Target, small ribosomal subunit protein uS7c from Thalassiosira pseudonana: MSRRNISKKRFPKADPTYNSYLVSLLVTRILKSGKKNLAQNIVNSAFDIIKSKTNEDPLVIFEKAIRNASPVVEVKARRIGGSTYQVPIEVSSFRATNLALRWIIQYSRQRVGRTMSIKLASEIIDTANDIGNTIKKKEETHKMADANKAFAHFRY

Starting design, an 80-residue minibinder: SKKEEFKKIFELLLSMYEEKAKENKYFRKAYELLMKKYKEFDKMSLDEQMKLTIIASNAGYKLFEKPNEETVEKLEKALQ

Folding the sequences together gives this model.
Amino acid sequence: MSRRNISKKRFPKADPTYNSYLVSLLVTRILKSGKKNLAQNIVNSAFDIIKSKTNEDPLVIFEKAIRNASPVVEVKARRIGGSTYQVPIEVSSFRATNLALRWIIQYSRQRVGRTMSIKLASEIIDTANDIGNTIKKKEETHKMADANKAFAHFRY
Amino acid sequence: SKKEEFKKIFELLLSMYEEKAKENKYFRKAYELLMKKYKEFDKMSLDEQMKLTIIASNAGYKLFEKPNEETVEKLEKALQ
Repeated sequence: MSRRNISKKRFPKADPTYNSYLVSLLVTRILKSGKKNLAQNIVNSAFDIIKSKTNEDPLVIFEKAIRNASPVVEVKARRIGGSTYQVPIEVSSFRATNLALRWIIQYSRQRVGRTMSIKLASEIIDTANDIGNTIKKKEETHKMADANKAFAHFRY
Repeated sequence: SKKEEFKKIFELLLSMYEEKAKENKYFRKAYELLMKKYKEFDKMSLDEQMKLTIIASNAGYKLFEKPNEETVEKLEKALQ
């Protein structure tokens, strides 16, 4: 019954469907030409690297990275009286998760590294530790919303 | 005062441009253009300060998504 102990060790009551859903989204967003098997192998290899480097459950690390990178507010362009303004709006949980995934993949690809799996693992680990370019992008998104929140007050 | 509040907002935007300018030439050019306007900021009317702040915010959004020649040129044109 070794699989029972491994599952209990990794995920204390974690939702397997939810965890699989987030991994499925990551695989889907890595796809470029419908090469699902290649994208799945990249993600699986990245998770192996995360386990090797952190000695923690890579799914838990990945979930933490998504939470850390998920914005709560962003700006949306709105045209008022012939002028364009950047208006702060709240970000839905669904959109926040997708933005976090987009940024993790984008900034993974920009890293120096031999393989996409190495680059993806490094970015996920950094994001889970609340550092790196994905986190900087989330912070910039919040700062832009903050600047426009105070400004919009004076316009009205 | 309202002028002091717009100055603080513009300075926040400038600091965001400055941080990105360390590693990106398009942000560096944008920062330099905005710094030239910042040197004259206190002499501007409230309406001019507000318009400049709107320009910096709109250009910032575009540049942070796509830092390229086109987005910098749009900022430069808007500042004219």

The site combined a helical stretch of the target, from Lys137 to Arg155, with strand residues Val75 and Ser83 to Gln86. Binder helix 1 lay along the helical stretch, while binder helix 3 touched both parts. All structures and binding effects were predicted by computation, and none of the binders was made or assayed. Each candidate carried one change to the template, meaning the best design up to that point, and was compared with it.

Glu65→Thr, in binder helix 3, left predicted affinity essentially unchanged. The glutamate had only grazed target Lys137, and threonine made no persistent contact, so there seemed to be little to lose here. The change was not kept.

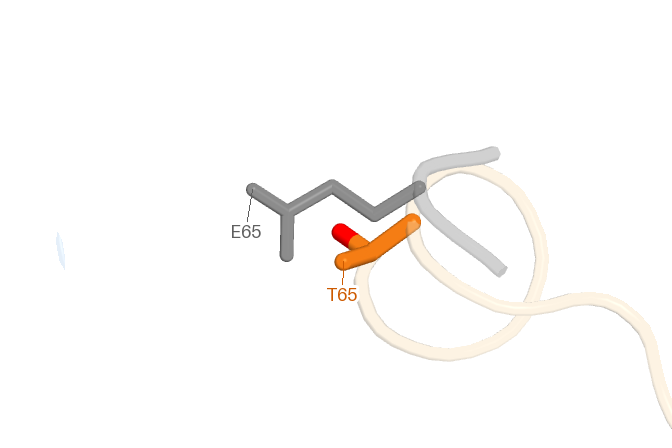
Glu65→Thr, with the old side chain in gray and the new one in orange; target residues, blue in close-ups, are too distant to be drawn here. Each close-up shows one of several predicted models, with close polar atoms joined by dashes; the description keeps to bonds found in a majority of the models.

Leu12→Val, in binder helix 1, had no appreciable effect on predicted affinity. Both side chains rested against target Ala147, suggesting that the shorter hydrophobic group was enough to cover it. The template retained leucine.

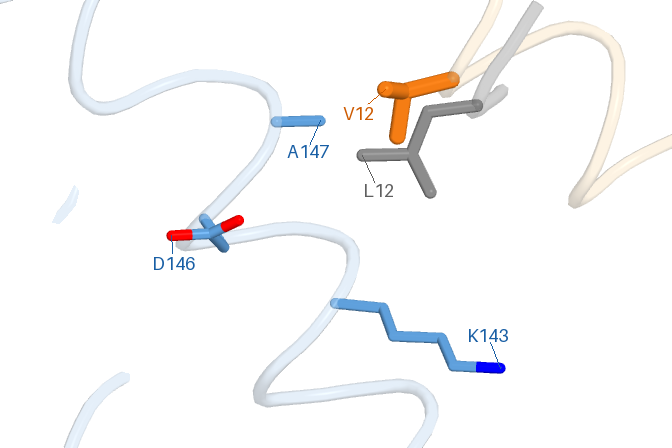
Leu12→Val, with target Lys143, Asp146 and Ala147.

With Met16→Ile in binder helix 1, predicted affinity decreased. Methionine had lain across target Glu140, Lys143 and Met144, whereas the variant could not be placed reliably on the target. A shorter, β-branched side chain may have been unable to span that surface.

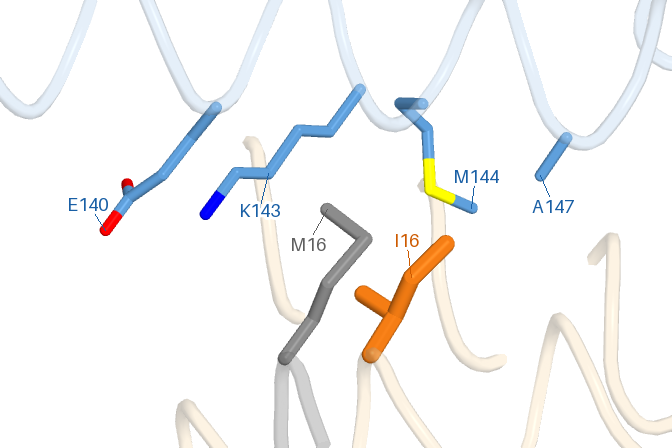
Met16→Ile, with target Glu140, Lys143, Met144 and Ala147.

Met16→Gln also decreased predicted affinity and gave no dependable binding geometry. Glutamine has roughly the reach of methionine but ends in a polar amide, probably a poorer partner for target Met144 and the aliphatic portions of Glu140 and Lys143.

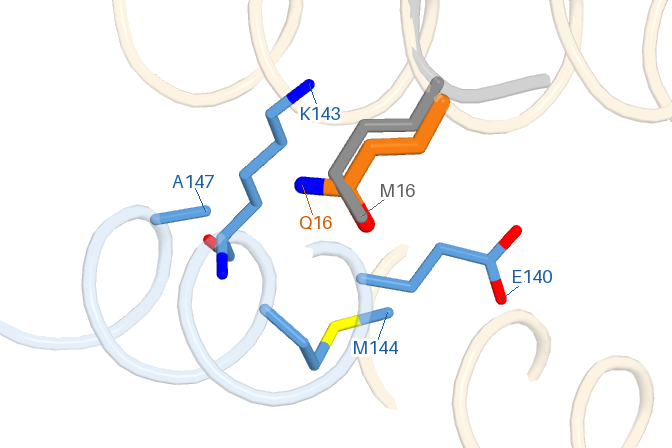
Met16→Gln beside target Glu140, Lys143, Met144 and Ala147.

Lys20→Tyr, one turn further along binder helix 1, lowered predicted affinity. Lysine had formed a salt bridge with target Glu140, which a neutral aromatic ring cannot reproduce. The variant's placement was too uncertain to show whether lost charge or added bulk mattered more.

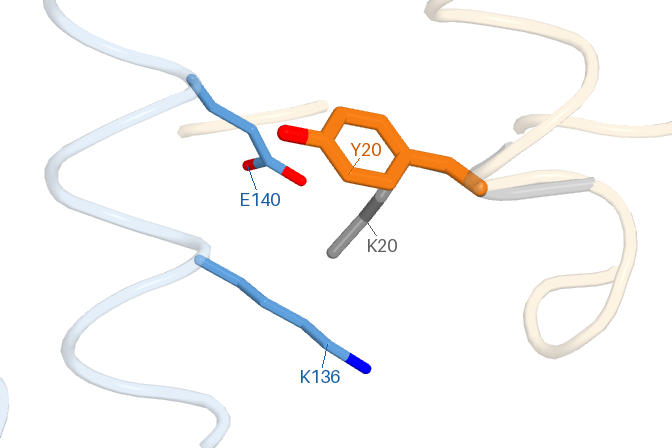
Lys20→Tyr, superimposed on the template's pose, with target Lys136 and Glu140.

The candidate carrying Leu13→Ile in helix 1 showed a decrease in predicted affinity. Leucine had contacted target Met144 and Ala147, and no trustworthy complex emerged for its isomer. Since size and hydrophobicity were nearly conserved, branching nearer the backbone plausibly disturbed either the packing or the helix.

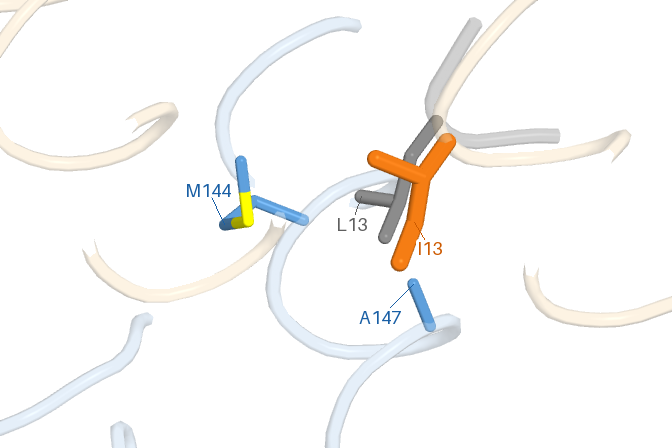
Leu13→Ile, with target Met144 and Ala147.

Ile54→Gln, in binder helix 3, increased predicted affinity. Glutamine preserved the packing that isoleucine had made against target Tyr85 and Phe151 and added a hydrogen bond to the backbone of target Thr84. Its amide apparently suited an available polar group on the strand, while its methylenes could still meet the aromatic rings. This candidate became the template.

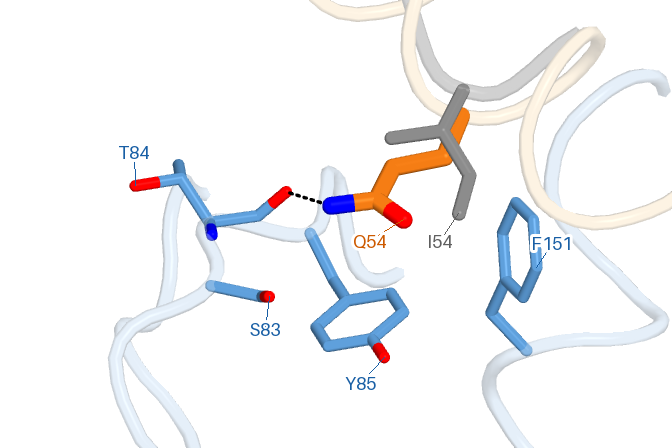
Ile54→Gln among target Ser83, Thr84, Tyr85 and Phe151.

When Met16→Ile was applied to the Gln54 template, predicted affinity again decreased. Methionine's contacts with target Glu140, Lys143 and Met144 gave way to an ill-defined complex, so the added hydrogen bond on binder helix 3 did not appear to make up for them.

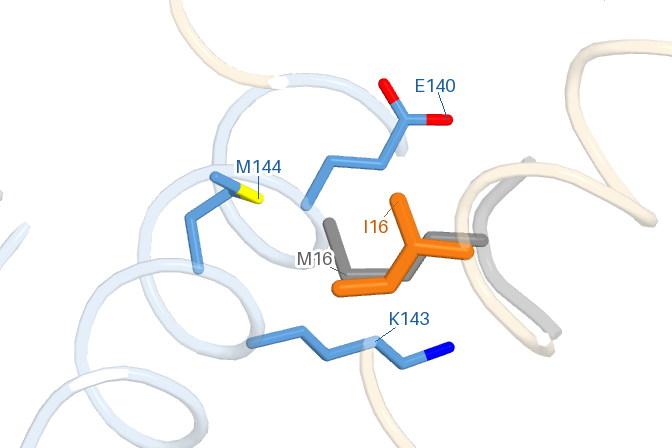
Met16→Ile, with target Glu140, Lys143 and Met144.

Lys20→Thr produced a large decrease in predicted affinity. Threonine is uncharged and was probably too short to reach target Glu140, the lysine's salt-bridge partner; it is also a poor helix former. The model gave no reliable arrangement in which to check either explanation.

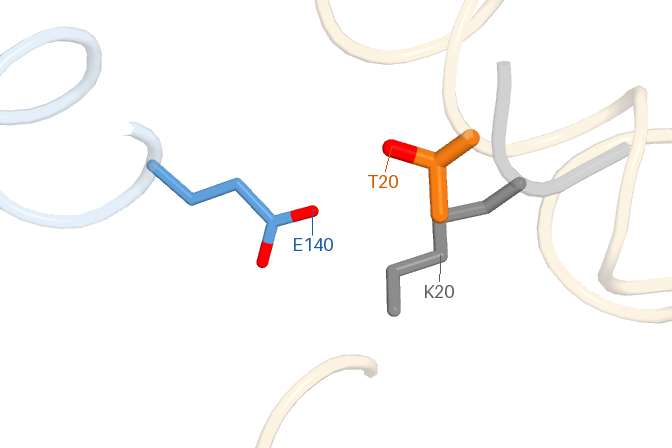
Lys20→Thr, with target Glu140.

After Phe64→Arg in binder helix 3, predicted affinity fell steeply. The phenyl ring had pressed against target Glu140 and Met144, while the arginine variant had no well-determined position. Although arginine might in principle pair with the glutamate, the result suggested that this patch needed nonpolar cover.

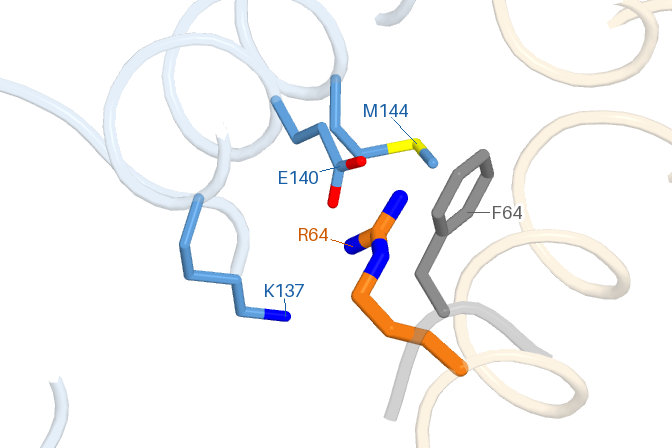
Phe64→Arg, superimposed on the template's pose, with target Lys137, Glu140 and Met144.

Ser57→Asn, also in binder helix 3, greatly decreased predicted affinity. Serine had hydrogen-bonded to target Asn148, and its replacement left the binding mode unresolved. Asparagine can form hydrogen bonds too, so its greater size or different geometry was the likelier problem.

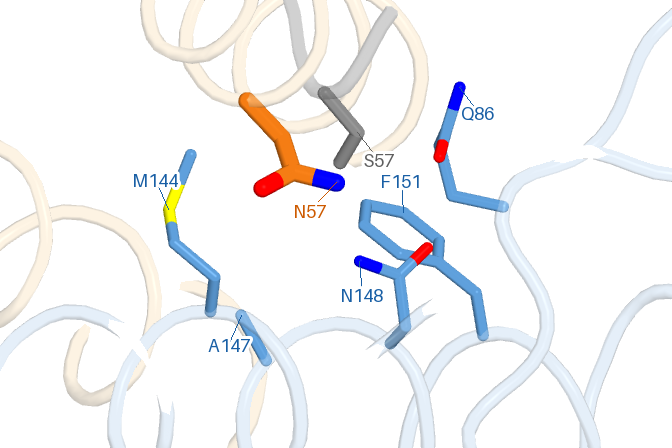
Ser57→Asn among target Gln86, Met144, Ala147, Asn148 and Phe151.

Phe6→Leu, in binder helix 1, brought a large increase in predicted affinity. Phenylalanine had touched target Ala150, Phe151 and Phe154, whereas leucine touched only the aromatic pair. Binder Ile9 gained contacts with those same rings, and a salt bridge present in the template between binder Glu65 and target Lys137 was lost. The smaller side chain may have let helix 1 fit more closely around the rings. Leu6 was carried forward with Gln54.

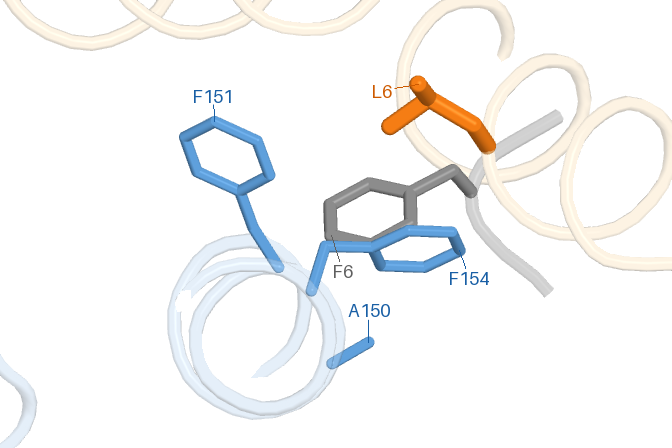
Phe6→Leu, with target Ala150, Phe151 and Phe154.

With Gln54→Tyr, predicted affinity stayed about level. Tyrosine kept the hydrogen bond to the target Thr84 backbone and the contacts with Tyr85 and Phe151, and it also packed against Thr84. However, binder Asn58 lost its hydrogen bond and packing with that threonine, and binder Leu13 lost contact with target Met144. Gains and losses may have cancelled, and glutamine remained in the template.

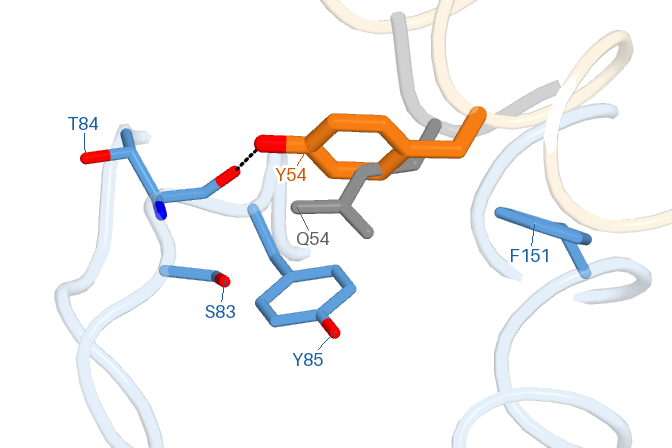
Gln54→Tyr beside target Ser83, Thr84, Tyr85 and Phe151.

Tyr61→Ala, in binder helix 3, raised predicted affinity. Tyrosine had leaned on target strand residues Val75 and Gln86, and alanine reached only Gln86. The contacts alone did not explain the gain, though relief of crowding or alanine's preference for helices could have contributed. Ala61 joined Leu6 and Gln54 in the template.

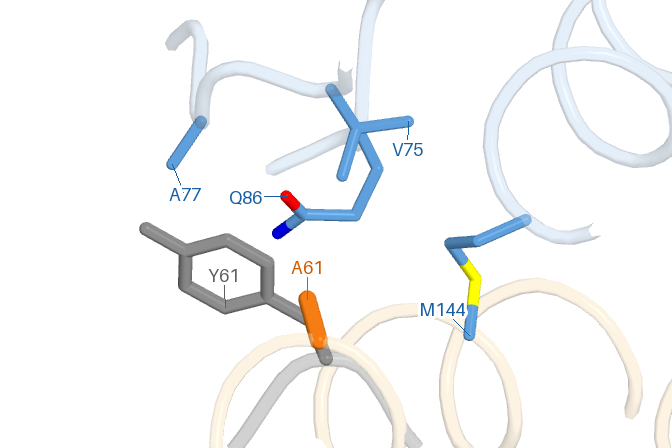
Tyr61→Ala, with target Val75, Ala77, Gln86 and Met144.

Gln54→Asp decreased predicted affinity. Aspartate still touched target Tyr85 and Phe151 and gained a salt bridge with target Arg155, but the hydrogen bond to the Thr84 backbone disappeared. Glutamine and tyrosine both made that bond, while the less favored isoleucine and aspartate did not, suggesting that it was worth more than the new charge pair.

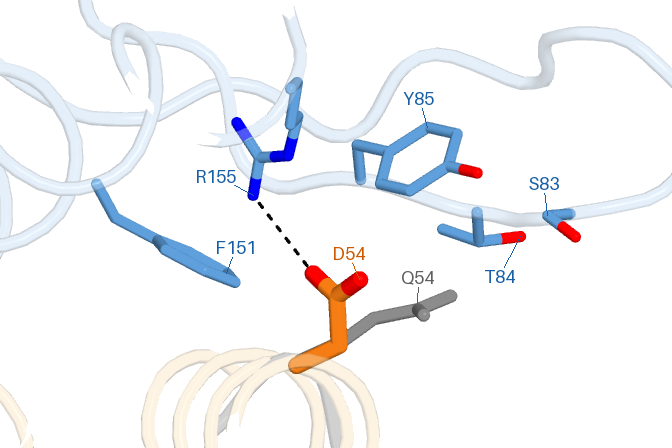
Gln54→Asp among target Ser83, Thr84, Tyr85, Phe151 and Arg155.

On the template containing Leu6, Gln54 and Ala61, Met16→Ile reduced predicted affinity once more. This time the complex was interpretable: isoleucine met target Lys143 and Met144 but lacked methionine's contact with Glu140, consistent with insufficient reach.

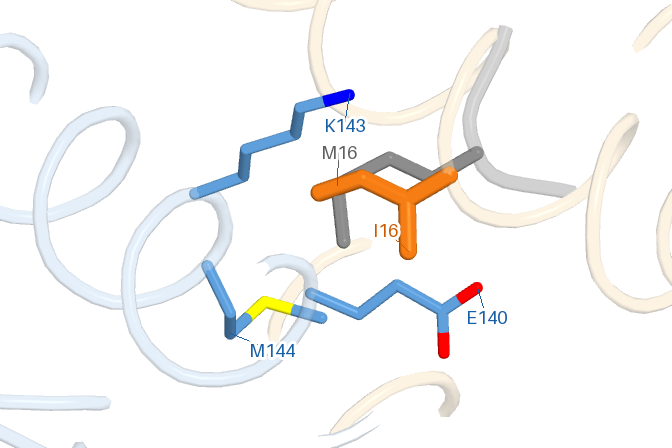
Met16→Ile beside target Glu140, Lys143 and Met144.

For Lys2→Phe, near the start of binder helix 1, predicted affinity decreased. Both residues lay against target Phe154, so the contacts offered no clear cause. A charged side chain may simply have been better suited to the end of the helix, where solvent exposure was likely.

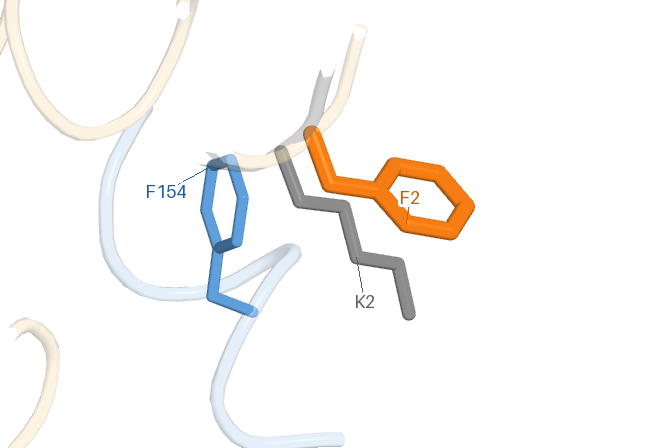
Lys2→Phe, with target Phe154.

Lys20→His left predicted affinity much as it was. Histidine still packed against target Glu140 and replaced the salt bridge with a hydrogen bond, while binder Leu13 lost contact with target Met144. A well-placed donor thus seemed able to substitute for the charge. Tyrosine and threonine, tried on earlier templates, may have positioned theirs poorly. Lysine was retained.

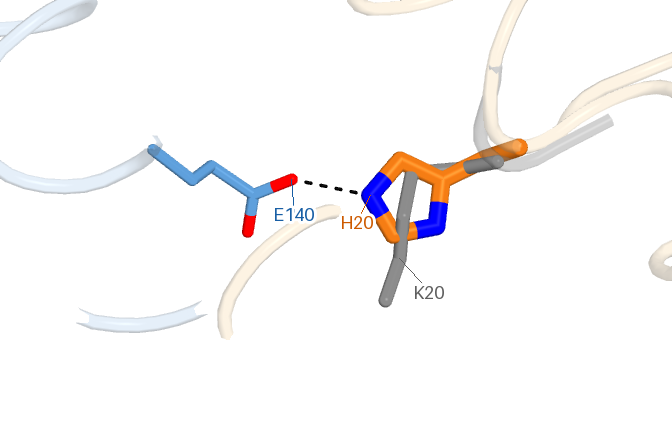
Lys20→His, with target Glu140.

The best design overall combined Phe6→Leu, Ile54→Gln and Tyr61→Ala. Its interface was modelled with confidence, and its predicted affinity was far higher than that of the starting design.

Final sequence: SKKEELKKIFELLLSMYEEKAKENKYFRKAYELLMKKYKEFDKMSLDEQMKLTQIASNAGAKLFEKPNEETVEKLEKALQ

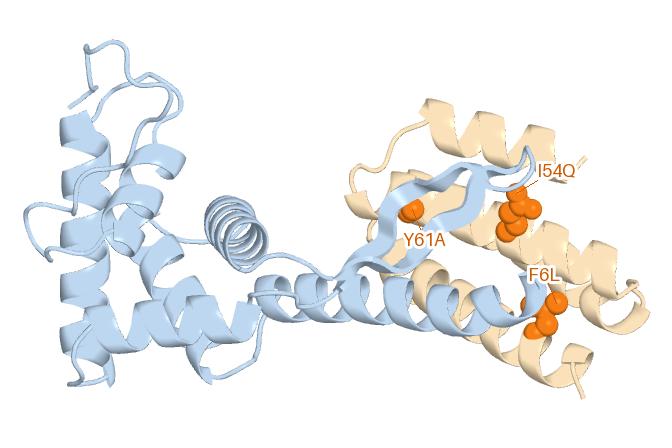
The whole final complex, with the target in pale blue, the binder in pale orange and the side chains from Phe6→Leu, Ile54→Gln and Tyr61→Ala as orange spheres.

Taken together, the predictions favored nonpolar cover along the target's helical stretch. Binder Leu6 and Ile9 lay against target Phe151 and Phe154, with binder Met50 alongside, while binder Leu13, Met16 and Phe64 gathered around target Met144. Shape mattered: leucine was preferred to phenylalanine at binder position 6 and to isoleucine at 13, and long, flexible methionine was preferred at 16. Position 12 tolerated valine, and position 65 threonine.

The favored polar contacts came from a side chain at binder position 54 able to hydrogen-bond to the target Thr84 backbone, a small serine at 57 for target Asn148, and lysine or histidine at 20 for target Glu140. Facing the strands, alanine was preferred to tyrosine at binder position 61. The predictions argued against giving the binder isoleucine or glutamine at 16, tyrosine at 20, isoleucine or aspartate at 54 or phenylalanine at 2, and most strongly against threonine at 20, asparagine at 57 and arginine at 64.